Mutations in a minibinder against a Flavobacteriaceae PAS domain S-box protein

The target was the PAS domain S-box protein of Flavobacteriaceae bacterium HL-DH10.

Target sequence: MFQQDQEIFNILLETVSEGVIIADSHQRIMETNTSAETIFGYTKKEFLNKKLNYLTPSNYHTSHSLYLKKLIQIGKRRKLGKALDIFALKKNGTIFPIEVELNPFTIHNKTYVMVVFKDVSEKKRLKKT

Starting binder: DKVTRSDLRELANLIRSGAPPEKIRDAAQKLEEKAERSGSSRYADRFVYFVIKFVFFFLRARQ

Modelled complex:
């Protein structure tokens, strides 16, 4: 893996505040941007040893995996977390609300999903007050 | 023949400068075609595709 691969990804993605994670059809994390690393508290290297379901509370793992498999088969993007609360899990154990868009795509007959998300803790806190 | 770091940086600069969406889309399309002509499935080329797919998503998300 070339060092500049991460730099190129971050150069392009430095203009967005959203976290970006790319995973394969088995939920293995292939790439992340700097914002994703900051939001979850993992380094890029730590992310690459994990699957997406590790980033969700354990009680959602089965339904999350089934949903992701169906999403990949259908091949259509989905937006989650606006109407129904969706939660993620930080390295330090903090559970927080997210808004997420799941974007499946293919490269040379292999399927991946681009996960674009933002931490909406502040947004939800302001709405309660 | 191969998509370079400079190619991807130029694409990022179009986005940062607020170039028209059509110009960004055309640039991304040209890089995708360049990557396809190389025929390589090496990890570095897969990463180039990840970046290109993100640009197409970025353009849709900003609609």
């Amino acid at each position: 893996m070339f060092q500049q691969d991460q730099e190129i990804f971050n150069i392009l993605l430095e203009t967005v505040s959203e976290g970006v994670i790319i995973a394969d059809s088995h939920q293995r994390i292939m790439e992340t941007n700097t914002s994703a690393e900051t939001i979850f508290g993992y380094t890029k290297k730590e992310f690459l040893n994990k699957k997406l379901n590790y980033l969700t509370p354990s009680n959602y793992h089965t339904s999350h995996s089934l949903y992701l498999k169906k999403l990949i088969q259908i091949g259509k993007r989905r937006k989650l977390g606006k109407a129904l609360d969706i939660f993620a899990l930080k390295k330090n154990g903090t559970i927080f609300p997210i808004e997420v868009e799941l974007n499946p795509f293919t490269i040379h007959n292999k399927t991946y999903v681009m996960v674009v998300f933002k931490d909406v803790s502040e947004k939800k806190r302001l709405k309660k007050t | 023949d191969k998509v370079t770091r400079s190619d991807l940086r130029e694409l990022a600069n179009l986005i940062r400068s607020g170039a028209p969406p059509e110009k960004i889309r055309d640039a991304a399309q040209k890089l995708e075609e360049k990557a396809e002509r190389s025929g390589s499935s090496r990890y570095a080329d897969r990463f180039v595709y990840f970046v290109i797919k993100f640009v197409f998503f970025f353009l849709r998300a900003r609609q």

All structures and binding outcomes described here were computed, and none was measured experimentally.

1. The variant p.Tyr43His/p.Phe50Leu/p.Lys53Val was less likely to bind than the starting design, by the model, and was dropped. All three sites lay in binder helix 3. Tyr43 had hydrogen-bonded to target Glu31, Lys53 had rested on target Phe105, and Phe50 had covered a largely hydrophobic patch including target Ile22, Met30, Phe105 and Ile107. The variant could not be placed reliably, but smaller side chains may have left this surface underfilled.

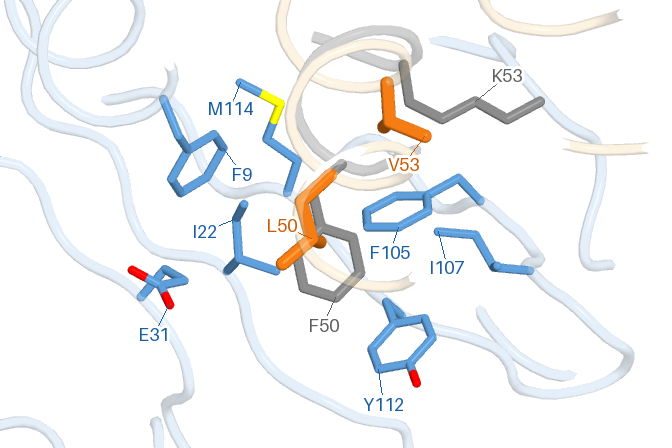
Mutations p.Phe50Leu/p.Lys53Val near target Ile22, Phe105 and Ile107, with old side chains gray, new ones orange and target residues blue. These views use one predicted model apiece and draw its polar contacts as dashes; some don't hold up in repeat predictions, and the text doesn't count them.

2. With p.Arg42Glu/p.Phe47Tyr/p.Phe50Tyr/p.Phe57Trp, all in helix 3, predicted affinity increased greatly, and this variant became the running best. Arg42 had made no lasting contact, whereas Glu42 lay against target Ile107 and Lys110 and hydrogen-bonded to Tyr112. Tyr47 kept the ring contact with target Phe9 and added hydrogen bonds to Gln6 and Glu31. Tyr50 exchanged target Met30 and Tyr112 for Phe9, while Trp57 reached target Val16 and Glu18 and hydrogen-bonded to Glu101. Aromatic rings bearing polar groups plausibly suited this mixed surface, although no single mutation could be credited.

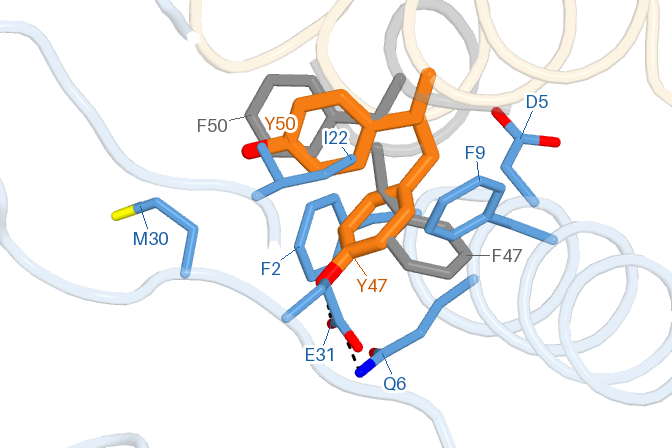
Mutations p.Phe47Tyr/p.Phe50Tyr with target Gln6, Phe9, Ile22 and Glu31.

3. The variant p.Ala12Met/p.Arg46Tyr/p.Phe54Val was predicted to be highly damaging and yielded no dependable complex. In the running best, Ala12 of helix 1 touched target Leu12, and Arg46 of helix 3 only grazed the target. Binder Phe54 occupied a nonpolar surface formed by target Phe9, Leu12, Leu13, Val16 and Met114. Valine may have been too short to fill it, and methionine may have crowded position 12.

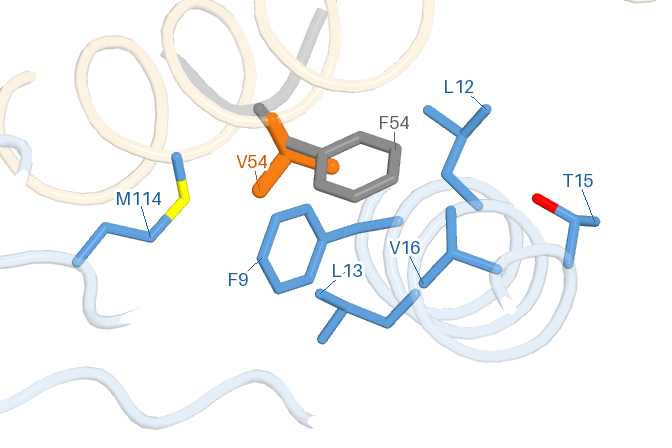
Mutation p.Phe54Val with target Phe9, Leu12, Leu13, Val16 and Met114.

4. For p.Arg9Gln/p.Tyr43Glu, predicted affinity was higher, and both mutations were carried forward. In helix 1, Arg9 had merely brushed target Gln4 and Ile8, whereas the shorter, uncharged Gln9 settled against Ile8. In helix 3, Glu43 gave up the faint contact of Tyr43 with target Phe2, and binder Tyr49 regained contact with target His108. These small adjustments explained the gain only in part.

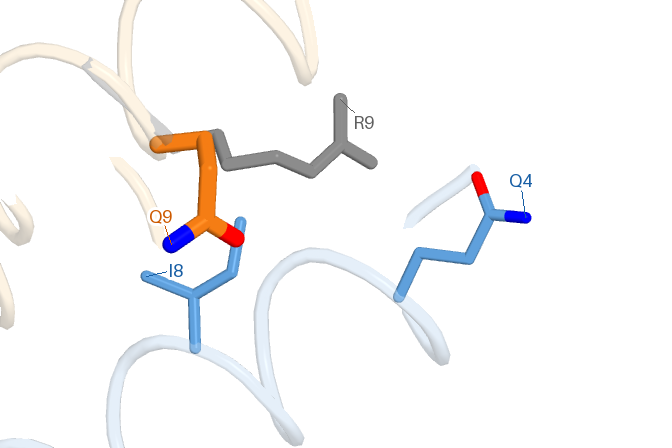
Mutation p.Arg9Gln beside target Gln4 and Ile8.

5. The helix 3 pair p.Tyr49Asp/p.Phe58Met was predicted to be strongly deleterious and was discarded. Tyr49 had spanned target Ile107 and His108, but Asp49 reached only Ile107. Met58 lost the contact of Phe58 with target Val16, and binder Glu42 lost its hold on target Ile107, Lys110 and Tyr112. A short, charged side chain was probably a poor cover for the hydrophobic Ile107.

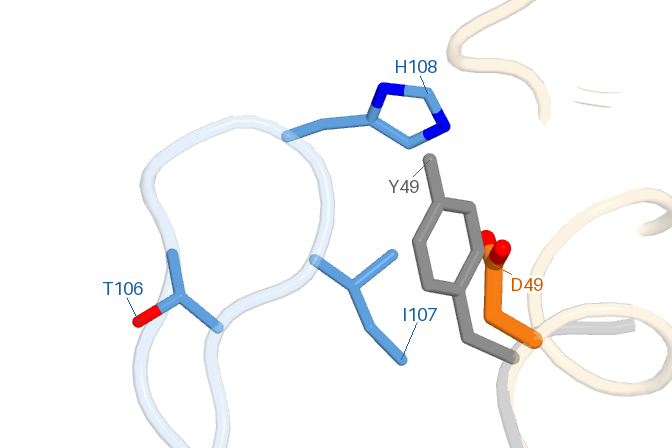
Mutation p.Tyr49Asp beside target Thr106, Ile107 and His108.

6. The variant p.Arg5Glu/p.Ala12Thr/p.Ala35Ile/p.Phe58Met was predicted to be neutral, so the running best stood. In helix 1, Glu5 and Thr12 preserved the respective contacts with target Gln4 and Leu12. Ile35, in helix 2, lost a marginal contact with target His108, and Met58 again only skimmed target Thr15. The apparent tolerance of Met58 here pointed to Asp49 as the likelier cause of the decline in variant 5.

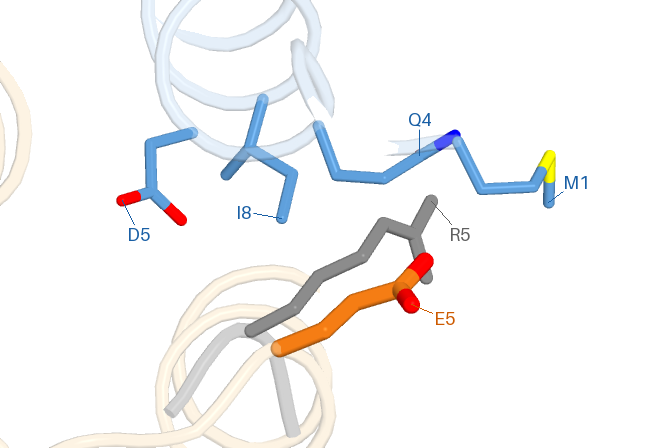
Mutation p.Arg5Glu near target Gln4, Asp5 and Ile8.

7. With p.Glu36Leu/p.Tyr47Asn, predicted affinity decreased sharply, and neither mutation was kept. Glu36 of helix 2 had scarcely reached target His108, and Leu36 made no persistent contact. Asn47 lost both the packing of Tyr47 against target Phe9 and its hydrogen bonds to Gln6 and Glu31. Although polar, asparagine was presumably too short to reach these partners, and a new salt bridge from binder Glu42 to target Lys110 did not compensate.

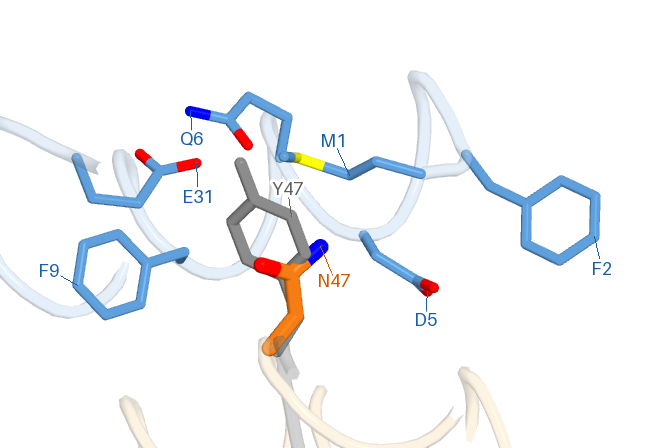
Mutation p.Tyr47Asn with target Asp5, Gln6, Phe9 and Glu31.

8. The variant p.Gln9Met/p.Arg16Val/p.Trp57Lys was much less likely to bind, by the model. In helix 1, Met9 still touched target Ile8, but Val16 lost the contact of Arg16 with target Ile11. Lys57 stayed on target Met114 and Val116 and formed a salt bridge to Glu101, yet no longer covered target Val16 or Glu18. Binder Arg60 meanwhile lost its own bridge to Glu101. The lysine may thus have replaced an existing charge pair while sacrificing the broad indole surface.

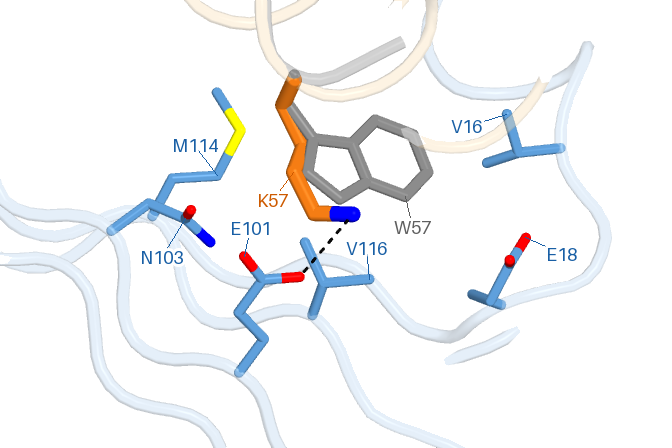
Mutation p.Trp57Lys with target Val16, Glu18, Glu101, Met114 and Val116.

9. For p.Leu8Tyr/p.Ser40Leu, predicted affinity was far lower. Tyr8 in helix 1 retained the contacts of Leu8 with target Asp5 and Ile8, and Leu40, in the loop before helix 3, retained the backbone hydrogen bond to target His108. The mutated sites therefore offered no direct explanation. Binder Arg16, Arg46 and Tyr49 lost contacts, possibly because the added bulk shifted the helices.

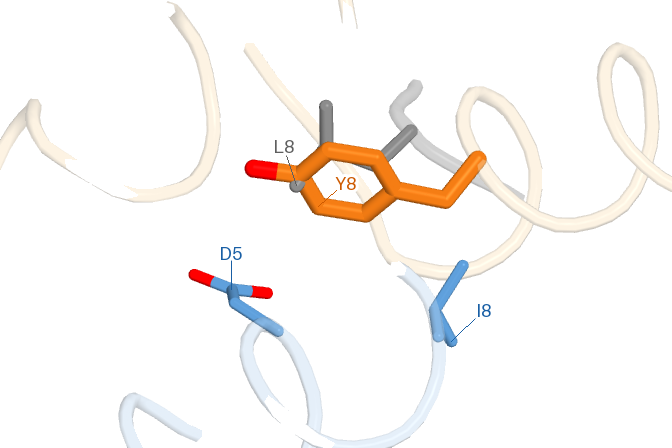
Mutation p.Leu8Tyr beside target Asp5 and Ile8.

10. The combination p.Gln9Arg/p.Ala12Gly/p.Arg46Ile/p.Tyr47Ser was predicted to be severely damaging. Arg9 and Gly12 retained only faint contact with target Ile8 and Leu12, respectively, and Ile46 left target Met30. Ser47 did not engage the target, forfeiting the tyrosine's packing and hydrogen bonds. This agreed with variant 7 in suggesting that position 47 needed a long aromatic side chain, though the accompanying mutations may have contributed.

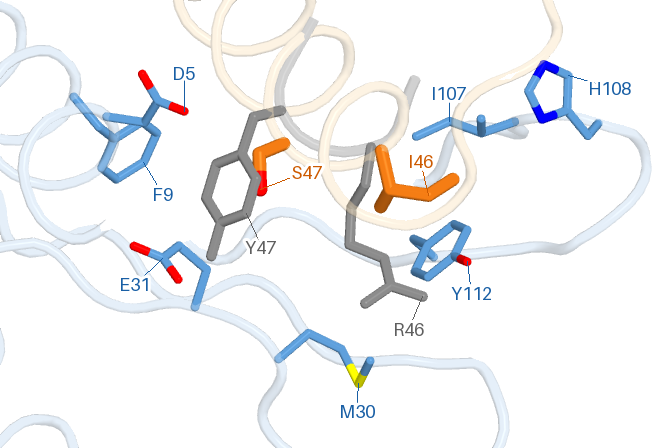
Mutations p.Arg46Ile/p.Tyr47Ser near target Phe9, Met30, Glu31 and Ile107.

11. The helix 3 variant p.Arg46Val/p.Tyr50Gly/p.Arg62Lys showed a large decrease in predicted affinity. Val46 touched target Ile107 and Tyr112 in place of Met30, and Lys62 conserved the salt bridge to target Glu18. Gly50 had no side chain to replace the ring that had lain among target Phe9, Ile22, Glu31, Phe105 and Ile107. The resulting gap, together with the low helix propensity of glycine, was the most plausible cause.

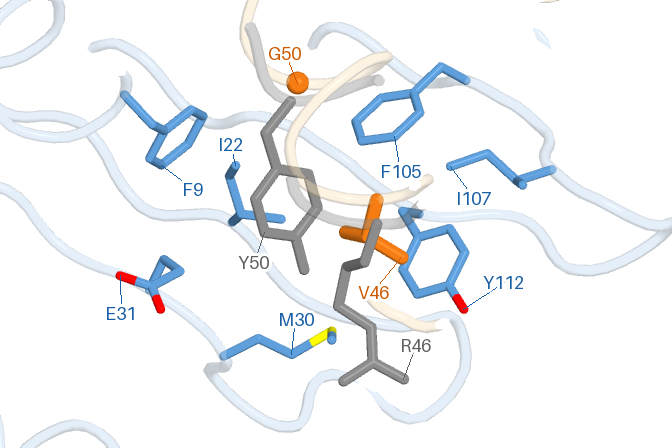
Mutations p.Arg46Val/p.Tyr50Gly with target Phe9, Ile22, Phe105, Ile107 and Tyr112.

12. The variant p.Arg5Leu/p.Val51Ile/p.Val55Ala was predicted to be beneficial and replaced variant 4 as the running best. Leu5 in helix 1 kept the contact with target Gln4 and added Ile8. Ile51 in helix 3 also reached target Ile8, while preserving the contacts of Val51 with Phe9 and Leu12. Position 55 stayed clear of the target before and after. Better nonpolar coverage of Ile8 may have accounted for the gain, even though binder Leu8 withdrew from it.

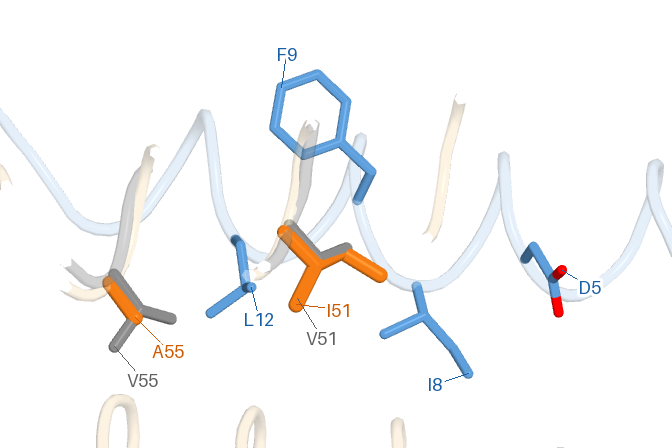
Mutations p.Val51Ile/p.Val55Ala near target Ile8, Phe9 and Leu12.

13. With p.Leu8Phe/p.Asp45Asn/p.Tyr49Arg/p.Tyr50Phe, predicted affinity was much lower, and the binding mode was uncertain. Leu8 had touched target Asp5, Asp45 had hydrogen-bonded to target His108, and Tyr49 had rested on target Ile107. Phenylalanine at position 50 had packed extensively in the starting design, making it a less obvious culprit. A ring at position 8 and a charge at position 49 echoed variants 9 and 5, but their effects could not be separated.

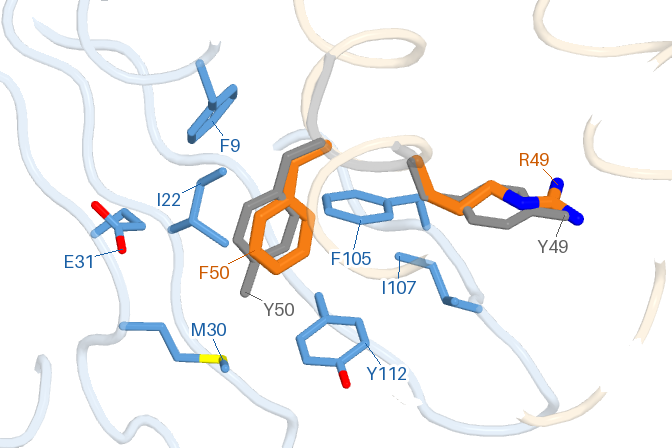
Mutations p.Tyr49Arg/p.Tyr50Phe near target Phe9, Ile22, Phe105 and Ile107.

14. The variant p.Arg16Glu/p.Ala44Leu/p.Tyr50Trp was predicted to be tolerated, without a clear gain, and was not adopted. Glu16 and Leu44 loosened the respective contacts with target Ile11 and Phe2. Trp50 stayed on target Phe9, Ile22, Glu31 and Phe105, trading Ile107 for Met30 and Tyr112, so the patch apparently had room for a larger ring. Binder Glu36 replaced Asp45 as a hydrogen-bonding partner of target His108.

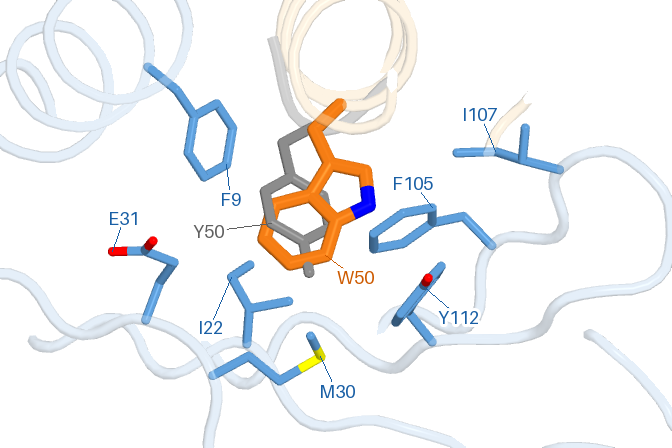
Mutation p.Tyr50Trp with target Phe9, Ile22, Met30, Phe105 and Tyr112.

15. The variant p.Val3Leu/p.Ala12Ser/p.Lys53Glu/p.Phe54Asn was predicted to be highly deleterious, with no reliable placement on the target. Val3, in the N-terminal loop, had been peripheral, while Ala12 and Lys53 had touched target Leu12 and Phe105. Asn54 put a small polar amide where a ring had covered target Phe9, Leu12, Leu13 and Val16. As in variant 3, removal of that ring was a likely contributor.

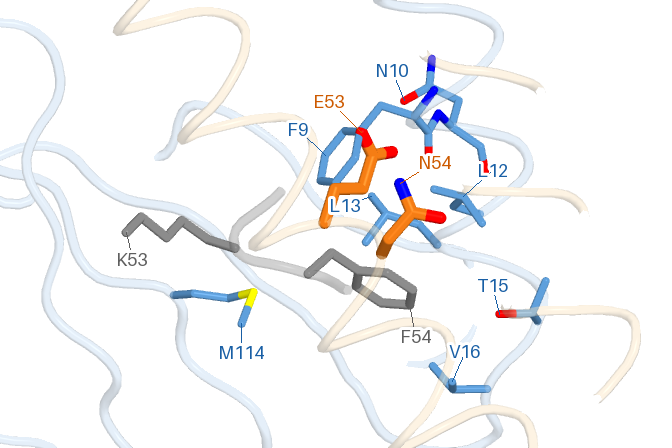
Mutations p.Lys53Glu/p.Phe54Asn laid onto the earlier design's pose, with target Phe9, Leu12, Leu13 and Val16.

16. For p.Ala12Lys/p.Ile15Glu/p.Ala44Leu/p.Tyr47His, predicted affinity decreased steeply, and no trustworthy complex emerged. Ala12 and Ile15 of helix 1 had both lain against target Leu12, where charged side chains would probably be costly to bury. His47 also shortened the residue that had linked target Gln6 and Glu31. Leu44, tolerated in variant 14, was less suspect.

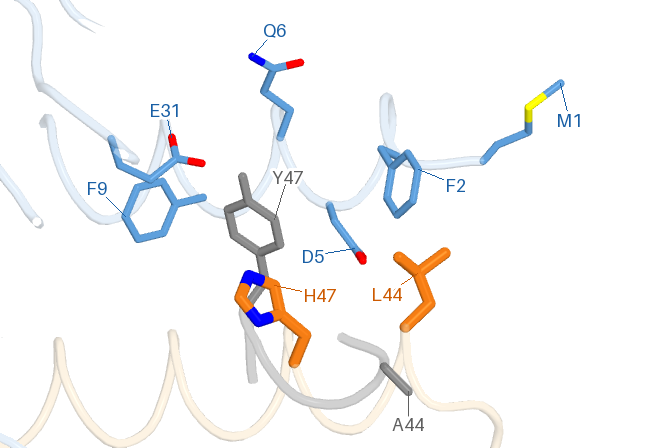
Mutations p.Ala44Leu/p.Tyr47His near target Phe2, Gln6, Phe9 and Glu31.

17. The pair p.Glu42Arg/p.Tyr47His made the binder far less likely to bind, by the model. Arg42 lost the contacts of Glu42 with target Ile107, His108, Lys110 and Tyr112, perhaps through repulsion from Lys110. His47 still lay against target Phe9 and hydrogen-bonded to Glu31, but lacked the bond to Gln6. Binder Asp45 also released target His108. Either mutation, or both, could have caused the decline.

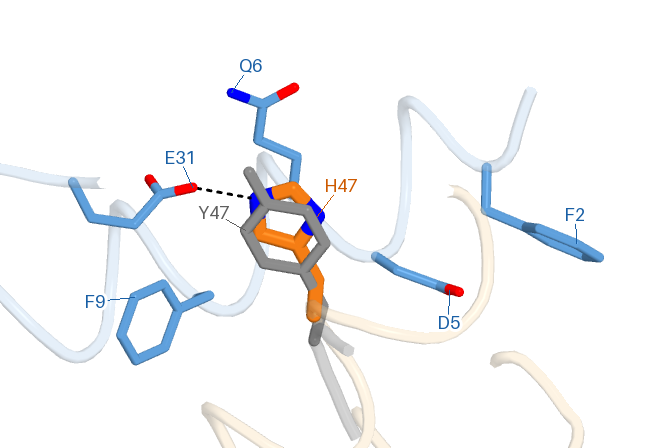
Mutation p.Tyr47His with target Asp5, Gln6, Phe9 and Glu31.

Variant 12 was the best design overall, combining the mutations of variants 2, 4 and 12. Its modelled interface was of high confidence, and its predicted affinity was far higher than that of the starting design.

Final binder: DKVTLSDLQELANLIRSGAPPEKIRDAAQKLEEKAERSGSSEEADRYVYYIIKFAFWFLRARQ

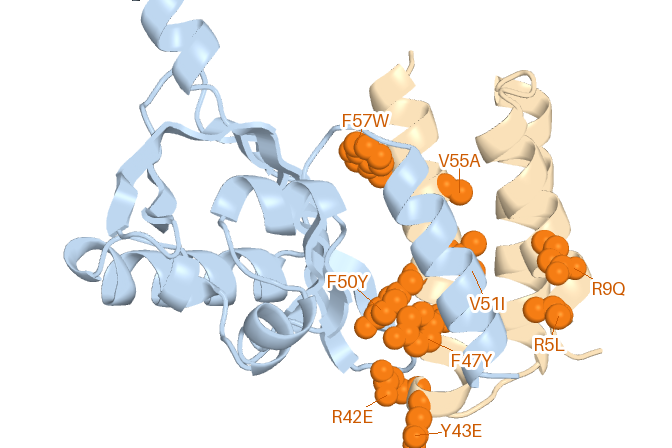
The whole final complex, with the target pale blue, the binder pale orange and side chains that differ from the start as orange spheres.

The predictions favored an aromatic face on binder helix 3, although mutations were always tested in groups. Its main elements were Tyr47 bonding to target Gln6 and Glu31, tyrosine or tryptophan at position 50 over target Ile22 and Phe105, Phe54 against target Leu12 and Leu13, and Trp57 over target Met114 and Val116. Around this core, they favored Glu42 near target Lys110 and Tyr112, Tyr49 on target Ile107, and aliphatic Leu5 and Ile51 on target Ile8. Facing target Leu12, binder Ile15 was retained, with alanine or threonine at position 12. The predictions disfavored variants that shrank the core rings, put an aromatic residue at position 8, restored Arg42, or introduced charge at positions 12, 15 or 49.